The target was a short-chain dehydrogenase, with this sequence: MAFDVRAGGRTAVITGASSGIGAEYARRLAGLGWNLTLVARRAQRLDALEAGLRESAGVAVETLTADLAEPGDLARVAERVAADDVGLLVNNAGINGYGPFDEVDPGLLQRVLTINVTAPTVLARAALPGLLARGGAIVNVASLLAFAGAVPPDPLPHRATYAGTKGYLVTFTRTLAAELGPDSPVAVQVVCPGLTATEFHFTAGLEPVAAEEEQRGEHGMPAEDVVLASVSALDSGEVVCVPGLDDPAALAAWAAAEAGVRSASTATKAAPRYRGA

Its binding site consisted mostly of loops, with some helical residues, and mixed polar groups with nonpolar patches.

The starting design was a minibinder of 94 residues: SEEEMKDFMQFLMPYFSHDDDVMFFMDKDGNMFALLYDRDSKKAFAIVKDKKDGELKKADVEILSVDDDTVKVKVTYDGKEYILKMKLSPDKNN

In silico complex, binder last:
């Protein structure tokens, strides 16, 4: 029984629903007939999105104000995703935490881990029994930075914790997909977008002291294209979706190299290069 | 030129994510800037590719004001000041 993202009628729960990609998931899934539960920290931003979706798509829209870093709030969202009407969970909420690792506020680092790792894990676990019983999907929004392992050159911002949290989502989702197996009624996907441009500004020839000049322009992938790729990848059953990657051979090569590293699991002695002459 | 700026943005894109708020601009001297703001750390960063030597350098940034959907900053580089408004994505931890 394969999951069909285009067969709406049940409820999709979307975290980080007020953000560009989250809001676009809401619009696209509503257009496919999904009722929506929109989870976000700020009630005002949920209310505006809700009103627009009800007017344009004719589906049921519920808002749930929650800060996923607060345990009580996370528990309330977990209860919601476990309900019988839920057929799709989109874990999209995330935060960054810029700065050199020795300077970033430790409380912010803990919050990054909670929102980017703990929340999607807890919500996936809460949703999974119901999704197994009736079919469904879990989509985790990671990042192309999940594949970053090198420190960027100075003076670019450092984000070891952020990149690590997105790497977690890739490994977690791939491993969960393998555990569920090819005959599972539940699809799982990790989406790895790069820079997404919705309201970026660009200009050329700016004069010094050009106070309050508004720059215009747009760069990066539109959120619409990210979500379009994600939905298409659900149709094809792809577990790792990289919206900007035209040739999937890069993912196959990556998986093969990873398997090569895992072959070390059969070693019974340290490799000769570690044991000296 | 537009081609130089495209090359600059493409060079930086592997280090950015959908969770970043970024603005790009080029000044009259051909210096190319990327301005970043992180709502969660409340920090702004500016990176410049200096036209004269082609090197990537840090520019100074002062946050002048922040509201729900914009940040106003002053970027200072090589004795020159730029005052800019950057529109922000909605709060991503929601």
């Amino acid at each position: 029984m394969a999951f069909d993202v285009r067969a709406g009628g049940r409820t999709a729960v979307i975290t980080g629903a007020s953000s560009g990609i989250g809001a676009e998931y809401a619009r696209r899934l509503a257009g496919l007939g999904w009722n929506l539960t929109l989870v976000a920290r700020r009630a005002q931003r949920l209310d505006a999105l809700e009103a627009g979706l009800r007017e344009s798509a004719g589906v049921a829209v519920e808002t749930l104000t929650a800060d996923l870093a607060e345990p009580g709030d996370l528990a309330r969202v977990a209860e919601r995703v476990a309900a019988d009407d839920v057929g799709l969970l989109v874990n999209n909420a995330g935060i960054n935490g810029y700065g050199p690792f020795d300077e970033v506020d430790p409380g912010l680092l803990q919050r990054v881990l909670t929102i980017n790792v703990t929340a999607p894990t807890v919500l996936a676990r809460a949703a999974l029994p119901g999704l197994l019983a009736r079919g469904g999907a879990i989509v985790n929004v990671a990042s192309l930075l999940a594949f970053a392992g090198a420190v960027p050159p100075d003076p670019l911002p450092h984000r070891a914790t952020y990149a690590g949290t997105k790497g977690y989502l890739v490994t977690f989702t791939r491993t969960l997909a393998a555990e569920l197996g090819p005959d599972s009624p539940v699809a799982v996907q990790v989406v790895c977008p790069g820079l997404t441009a919705t309201e970026f500004h660009f200009t050329a020839g700016l004069e010094p002291v050009a106070a309050e000049e508004e720059q215009r322009g747009e760069h990066g992938m539109p959120a619409e294209d990210v979500v379009l790729a994600s939905v298409s990848a659900l149709d094809s059953g792809e577990v790792v979706c990289v919206p900007g990657l035209d040739d999937p051979a890069a993912l196959a090569a990556w998986a093969a190299a990873e398997a090569g590293v895992r072959s070390a699991s059969t070693a019974t002695k340290a490799a000769p290069r570690y044991r000296g002459a | 030129s537009e081609e130089e700026m495209k090359d600059f943005m493409q060079f930086l894109m592997p280090y950015f994510s959908h969770d970043d708020d970024v603005m790009f601009f080029m000044d009259k001297d051909g210096n190319m800037f990327a301005l970043l703001y992180d709502r969660d750390s409340k920090k702004a960063f500016a990176i410049v590719k200096d036209k004269k030597d082609g090197e990537l350098k840090k520019a100074d940034v002062e946050i002048l004001s922040v509201d729900d959907d914009t940040v106003k900053v002053k970027v200072t580089y090589d004795g020159k000041e730029y005052i800019l408004k950057m529109k922000l994505s909605p709060d991503k931890n929601n």

All structures and changes in binding came from computation rather than experiment. Every mutation was made in the binder, on the best design so far, called the incumbent.

## Step 1: Position 28

As a result of glutamine in place of Lys28, predicted affinity was neither gained nor lost. This loop residue gave up its salt bridge to target Glu207 but kept its backbone hydrogen bond to target Leu206, suggesting that the charge was dispensable. The starting design remained the incumbent.

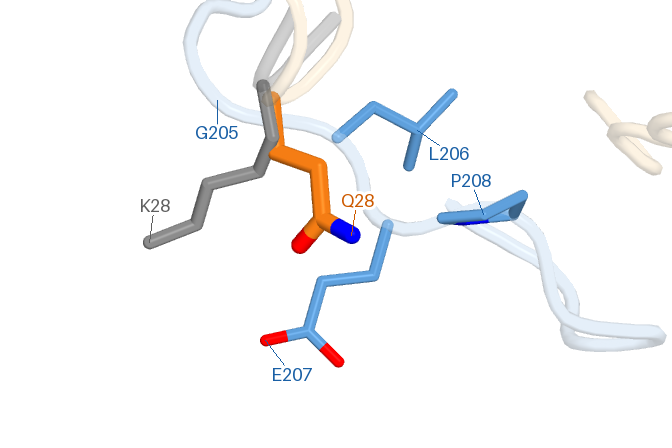
Glutamine (orange) in place of Lys28 (gray), with target Leu206 and Glu207 in blue. In every panel, a dashed line is a polar contact in that particular model; a bond that most other predictions lack is treated as absent in the text.

## Step 2: Position 41

Substituting isoleucine in place of Ser41 reduced predicted affinity, and the mutation was discarded. Both residues only grazed target Tyr98 and Leu108. Elsewhere, binder Asp38 lost a hydrogen bond to target Gly97, and binder Asp19 its salt bridge to target Lys166. The branched side chain may have disturbed its loop.

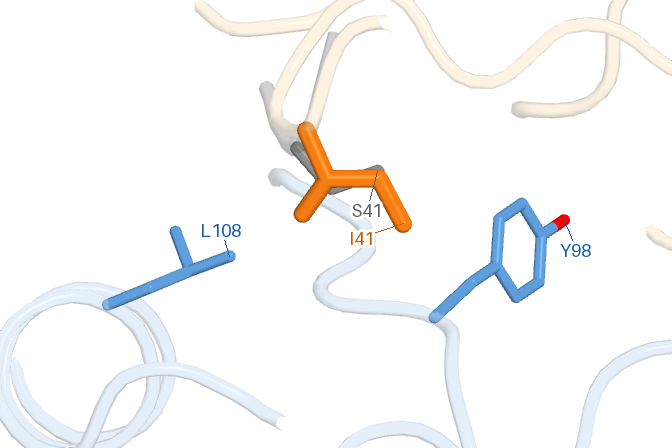
Isoleucine in place of Ser41, near target Tyr98 and Leu108.

## Step 3: Positions 15, 72 and 94

With phenylalanine in place of Tyr15, threonine in place of Lys72 and tyrosine in place of Asn94, modelled association seemed to hold. Phe15, in the helix, kept the old packing and added a backbone hydrogen bond to target Arg159. Position 72 lost its salt bridge to target Glu212, while the terminal residue shifted from target Arg42 to Arg41. Gains and losses may have cancelled, and nothing was kept.

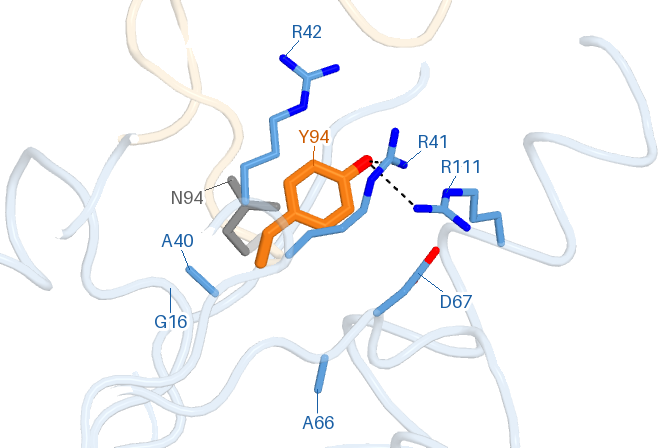
Tyrosine in place of Asn94, near target Arg41 and Arg42.

## Step 4: Positions 18, 84 and 94

For methionine in place of His18, serine in place of Leu84 and glutamine in place of Asn94, predicted binding went down. His18 had nestled among target Ile21, Val141, Ser143 and Pro193, of which methionine retained only Ile21 and Pro193. Neighbouring binder Ser17 lost its hydrogen bond to target Ser143. Position 84 stayed peripheral, and Gln94 lay against target Arg41. Losing the histidine ring was a plausible cause, though not isolated. The incumbent stood.

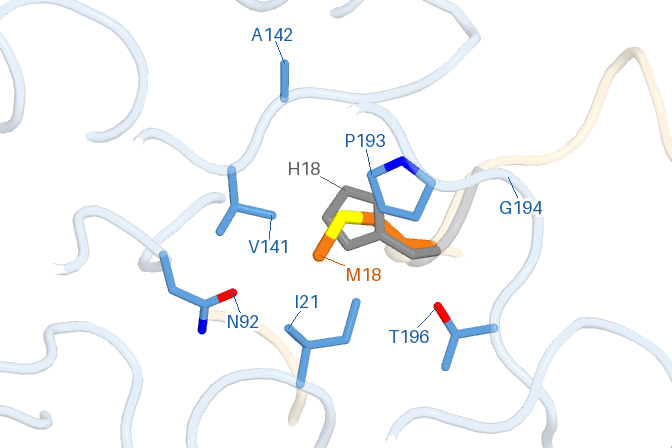
Methionine in place of His18, among target Ile21, Val141 and Pro193.

## Step 5: Position 26

Computed affinity with glutamate in place of Met26 turned out unchanged. This strand residue lost its backbone hydrogen bond to target Thr203, while binder Asp40 gained one to the backbone of target Asn96, perhaps compensating. The mutation was not retained.

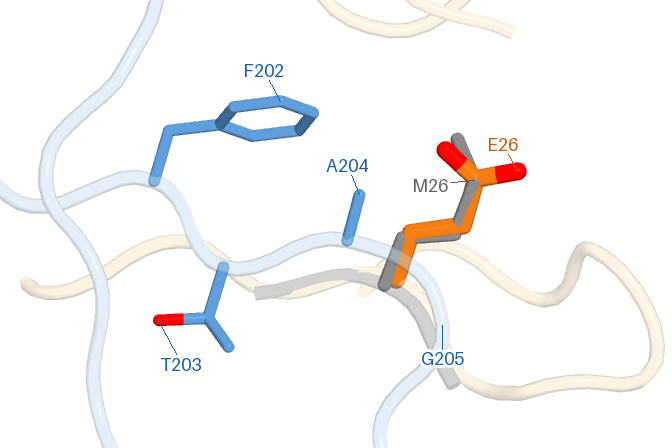
Glutamate in place of Met26, beside target Phe202, Thr203 and Ala204.

## Step 6: Position 57

Asparagine in place of Lys57 brought neither gain nor loss in predicted affinity. Either side chain merely brushed target Pro155, so this strand position probably contributed little. Lysine stayed.

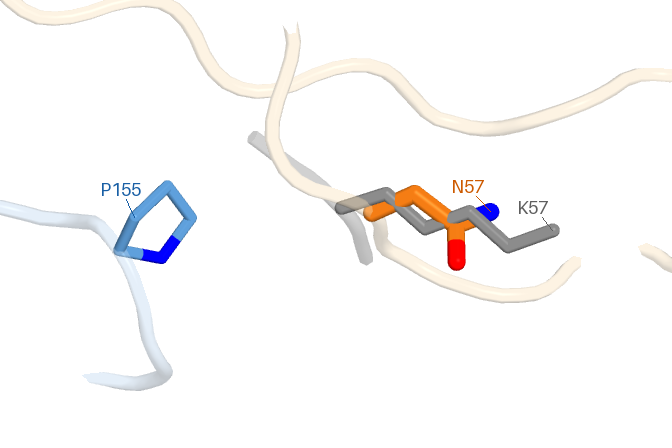
Asparagine in place of Lys57, near target Pro155.

## Step 7: Positions 19, 40 and 94

Together, glutamine in place of Asp19, asparagine in place of Asp40 and tyrosine in place of Asn94 enhanced predicted affinity. Asn94 had rested on target Arg42. The larger tyrosine lay among target Arg41, Leu68, Ala93, Ile95 and Ile115 and hydrogen-bonded to the backbone of target Ala66 and Leu68, a setting suited to a ring with a polar tip.

Gln19 kept the hydrogen bond to target Tyr162, exchanged the salt bridge with target Lys166 for a hydrogen bond, and reached the backbone of target Gly94. Asn40 added target Leu108 to its contact with Ile95. No mutation could be credited alone, especially as Tyr94 had accompanied a neutral result in step 3. All three loop mutations entered the incumbent.

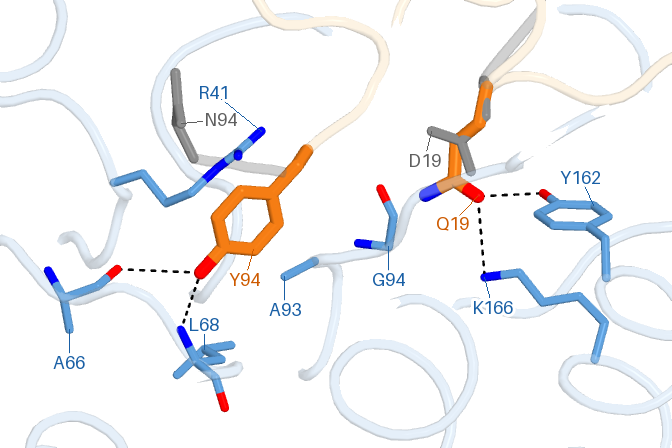
Tyrosine in place of Asn94 and glutamine in place of Asp19, with the old binder laid onto the new pose, near target Arg41, Leu68, Tyr162 and Lys166.

## Step 8: Position 15

With leucine in place of Tyr15, modelled association seemed to improve. Tyrosine had lain against target Pro152, Pro153 and Leu156. Leucine met target Val151 and Leu156, and its backbone hydrogen-bonded to target Arg159. Phenylalanine had made that bond in step 3 without an overall gain, so the fit of a smaller aliphatic side chain seemed the likelier explanation. Binder Asp20 also traded its salt bridge with target Arg159 for a hydrogen bond to target Tyr98. Leu15 was carried forward.

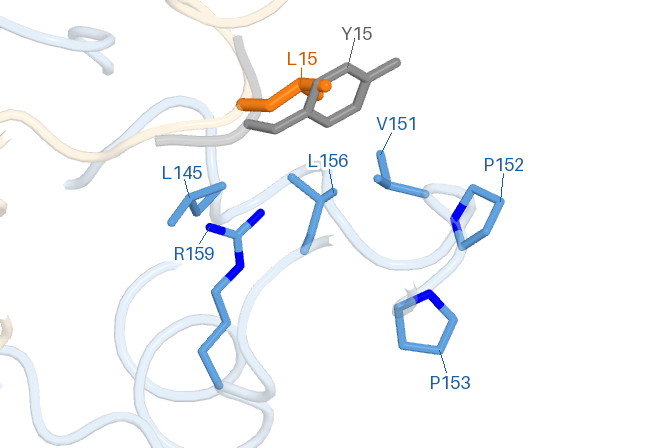
Leucine in place of Tyr15, among target Val151, Leu156 and Arg159.

## Step 9: Positions 40, 41 and 56

For alanine in place of Asn40, isoleucine in place of Ser41 and phenylalanine in place of Leu56, predicted binding went down sharply. In the incumbent, Asn40 hydrogen-bonded to target Asn96, and Ser41 to the backbone of target Tyr98. Nonpolar side chains could make neither bond, and binder Lys43 also lost its salt bridge to target Glu103. Position 56 still touched target Pro155, so the loop mutations were the likelier cause. The variant was dropped.

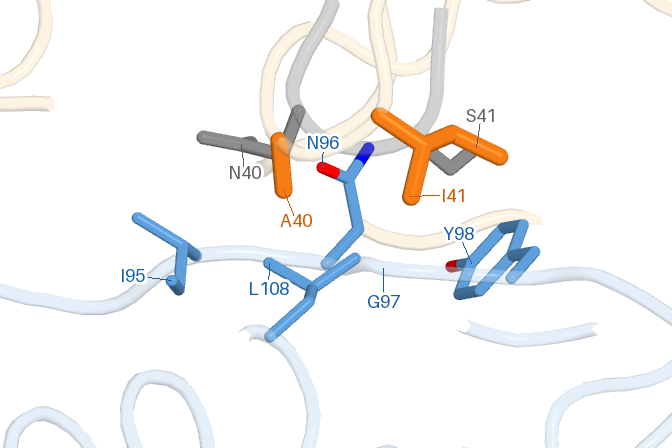
Alanine in place of Asn40 and isoleucine in place of Ser41, beside target Asn96, Gly97 and Tyr98.

## Step 10: Positions 25, 41 and 92

Computed affinity with leucine in place of Phe25, aspartate in place of Ser41 and arginine in place of Lys92 turned out much lower. Asp41 touched target Leu108 but lacked serine's bond to target Tyr98, suggesting that polarity alone was insufficient. Leu25 exchanged target Thr203 for His201, and Arg92 bonded to the backbone of target Thr196 and Ala197. Binder Met13 and Phe16 lost their backbone bonds to target Leu195. These effects could not be separated, and the incumbent stood.

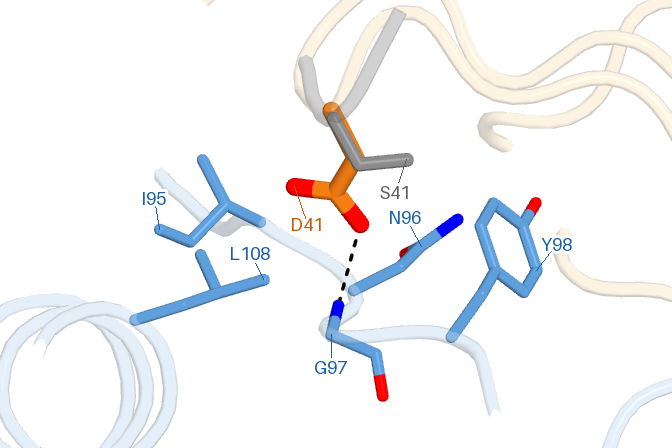
Aspartate in place of Ser41, with the old binder laid onto the new pose, near target Tyr98 and Leu108.

## Step 11: Positions 13, 25 and 94

As a result of tyrosine in place of Met13, methionine in place of Phe25 and leucine in place of Tyr94, predicted affinity was neither gained nor lost. Tyr13 left target His219 and Gly220 for Leu144, Gly194 and Met221, whereas Met25 and Leu94 only skimmed surfaces that the rings had engaged. New helix contacts may have offset those losses. None was kept.

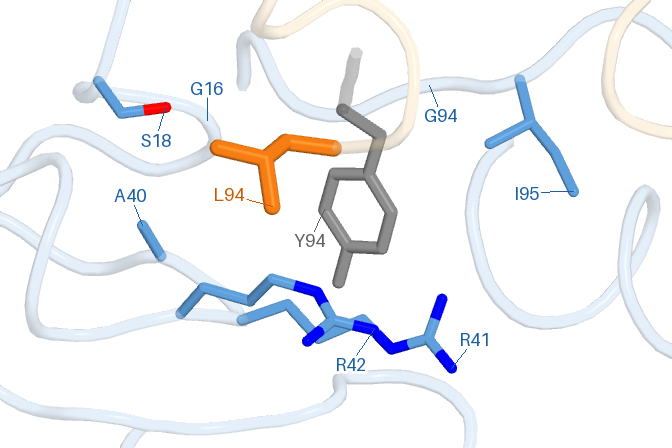
Leucine in place of Tyr94, near target Arg41, Gly94 and Ile95.

## Step 12: Positions 41, 45 and 57

Isoleucine in place of Ser41, tryptophan in place of Phe45 and glutamate in place of Lys57 greatly reduced predicted affinity. Trp45 retained phenylalanine's contacts with target Tyr98 and Pro157, and position 57 remained marginal. Ile41 again lacked serine's hydrogen bond, and binder Asp38 lost its bond to target Asn96. Step 2 made isoleucine the leading suspect, although the bulkier tryptophan may have contributed. The variant was discarded.

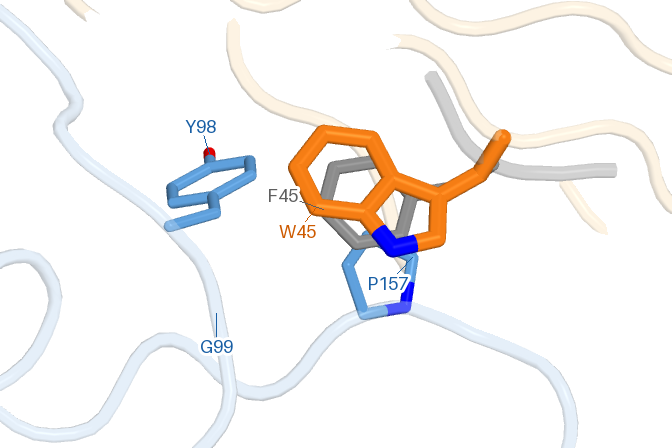
Tryptophan in place of Phe45, beside target Tyr98 and Pro157.

## Step 13: Position 2

With asparagine in place of Glu2, modelled association seemed to hold. Glutamate, at the start of the helix, had made no lasting target contact. Asparagine reached target Phe202, apparently to little effect, and was not retained.

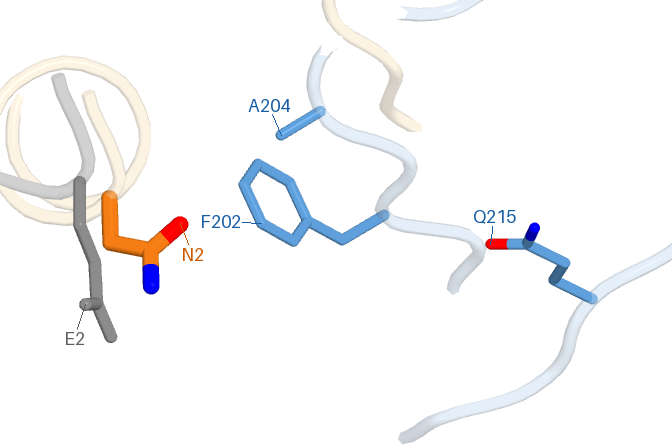
Asparagine in place of Glu2, near target Phe202.

## Step 14: Positions 19, 27 and 28

For glutamate in place of Gln19, threonine in place of Asp27 and glutamine in place of Lys28, predicted binding stayed put. Glu19 kept glutamine's hydrogen bonds and added a salt bridge to target Lys166, hinting that reach mattered more than charge. At positions previously lacking stable contacts, Thr27 met target Leu206 and Gln28 grazed it. The incumbent remained.

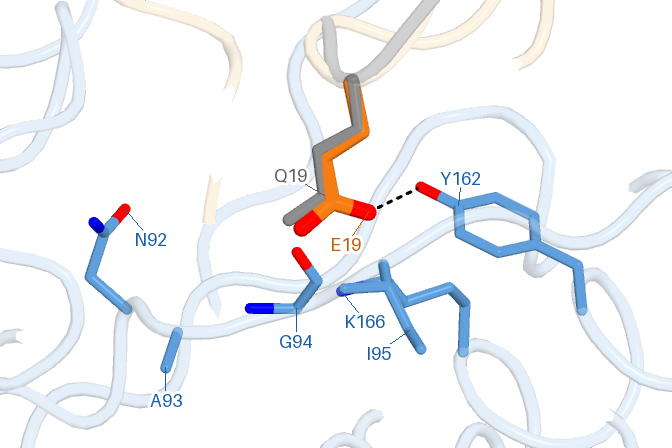
Glutamate in place of Gln19, among target Gly94, Tyr162 and Lys166.

## What the target favored

The best design came from step 8 and carried Leu15, Gln19, Asn40 and Tyr94. It was predicted to bind far better than the start, through a confidently modelled interface.

Its sequence was: SEEEMKDFMQFLMPLFSHQDDVMFFMDKDGNMFALLYDRNSKKAFAIVKDKKDGELKKADVEILSVDDDTVKVKVTYDGKEYILKMKLSPDKNY

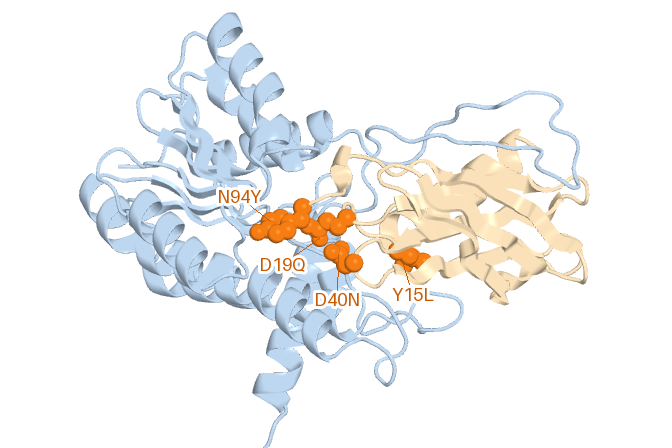
The final complex, with the target pale blue, the binder pale orange and side chains differing from the start as orange spheres.

The predictions favored an aliphatic side chain at binder position 15, against target Val151 and Leu156, the only gain traced to a single mutation. With less certainty, they favored histidine at 18, a long polar side chain at 19 reaching target Gly94 and Tyr162, and tyrosine at 94 beside target Ile95 and Ile115.

They also favored hydrogen bonds from binder Asp20, Asp38, Asn40 and Ser41 to the target loop spanning Asn96 to Tyr98. The clearest thing to avoid was replacing the small serine at 41: every variant that did so had weaker predicted binding, although only isoleucine was tested alone. Mutations at binder positions 2, 26, 28 and 57, taken singly, offered no predicted advantage.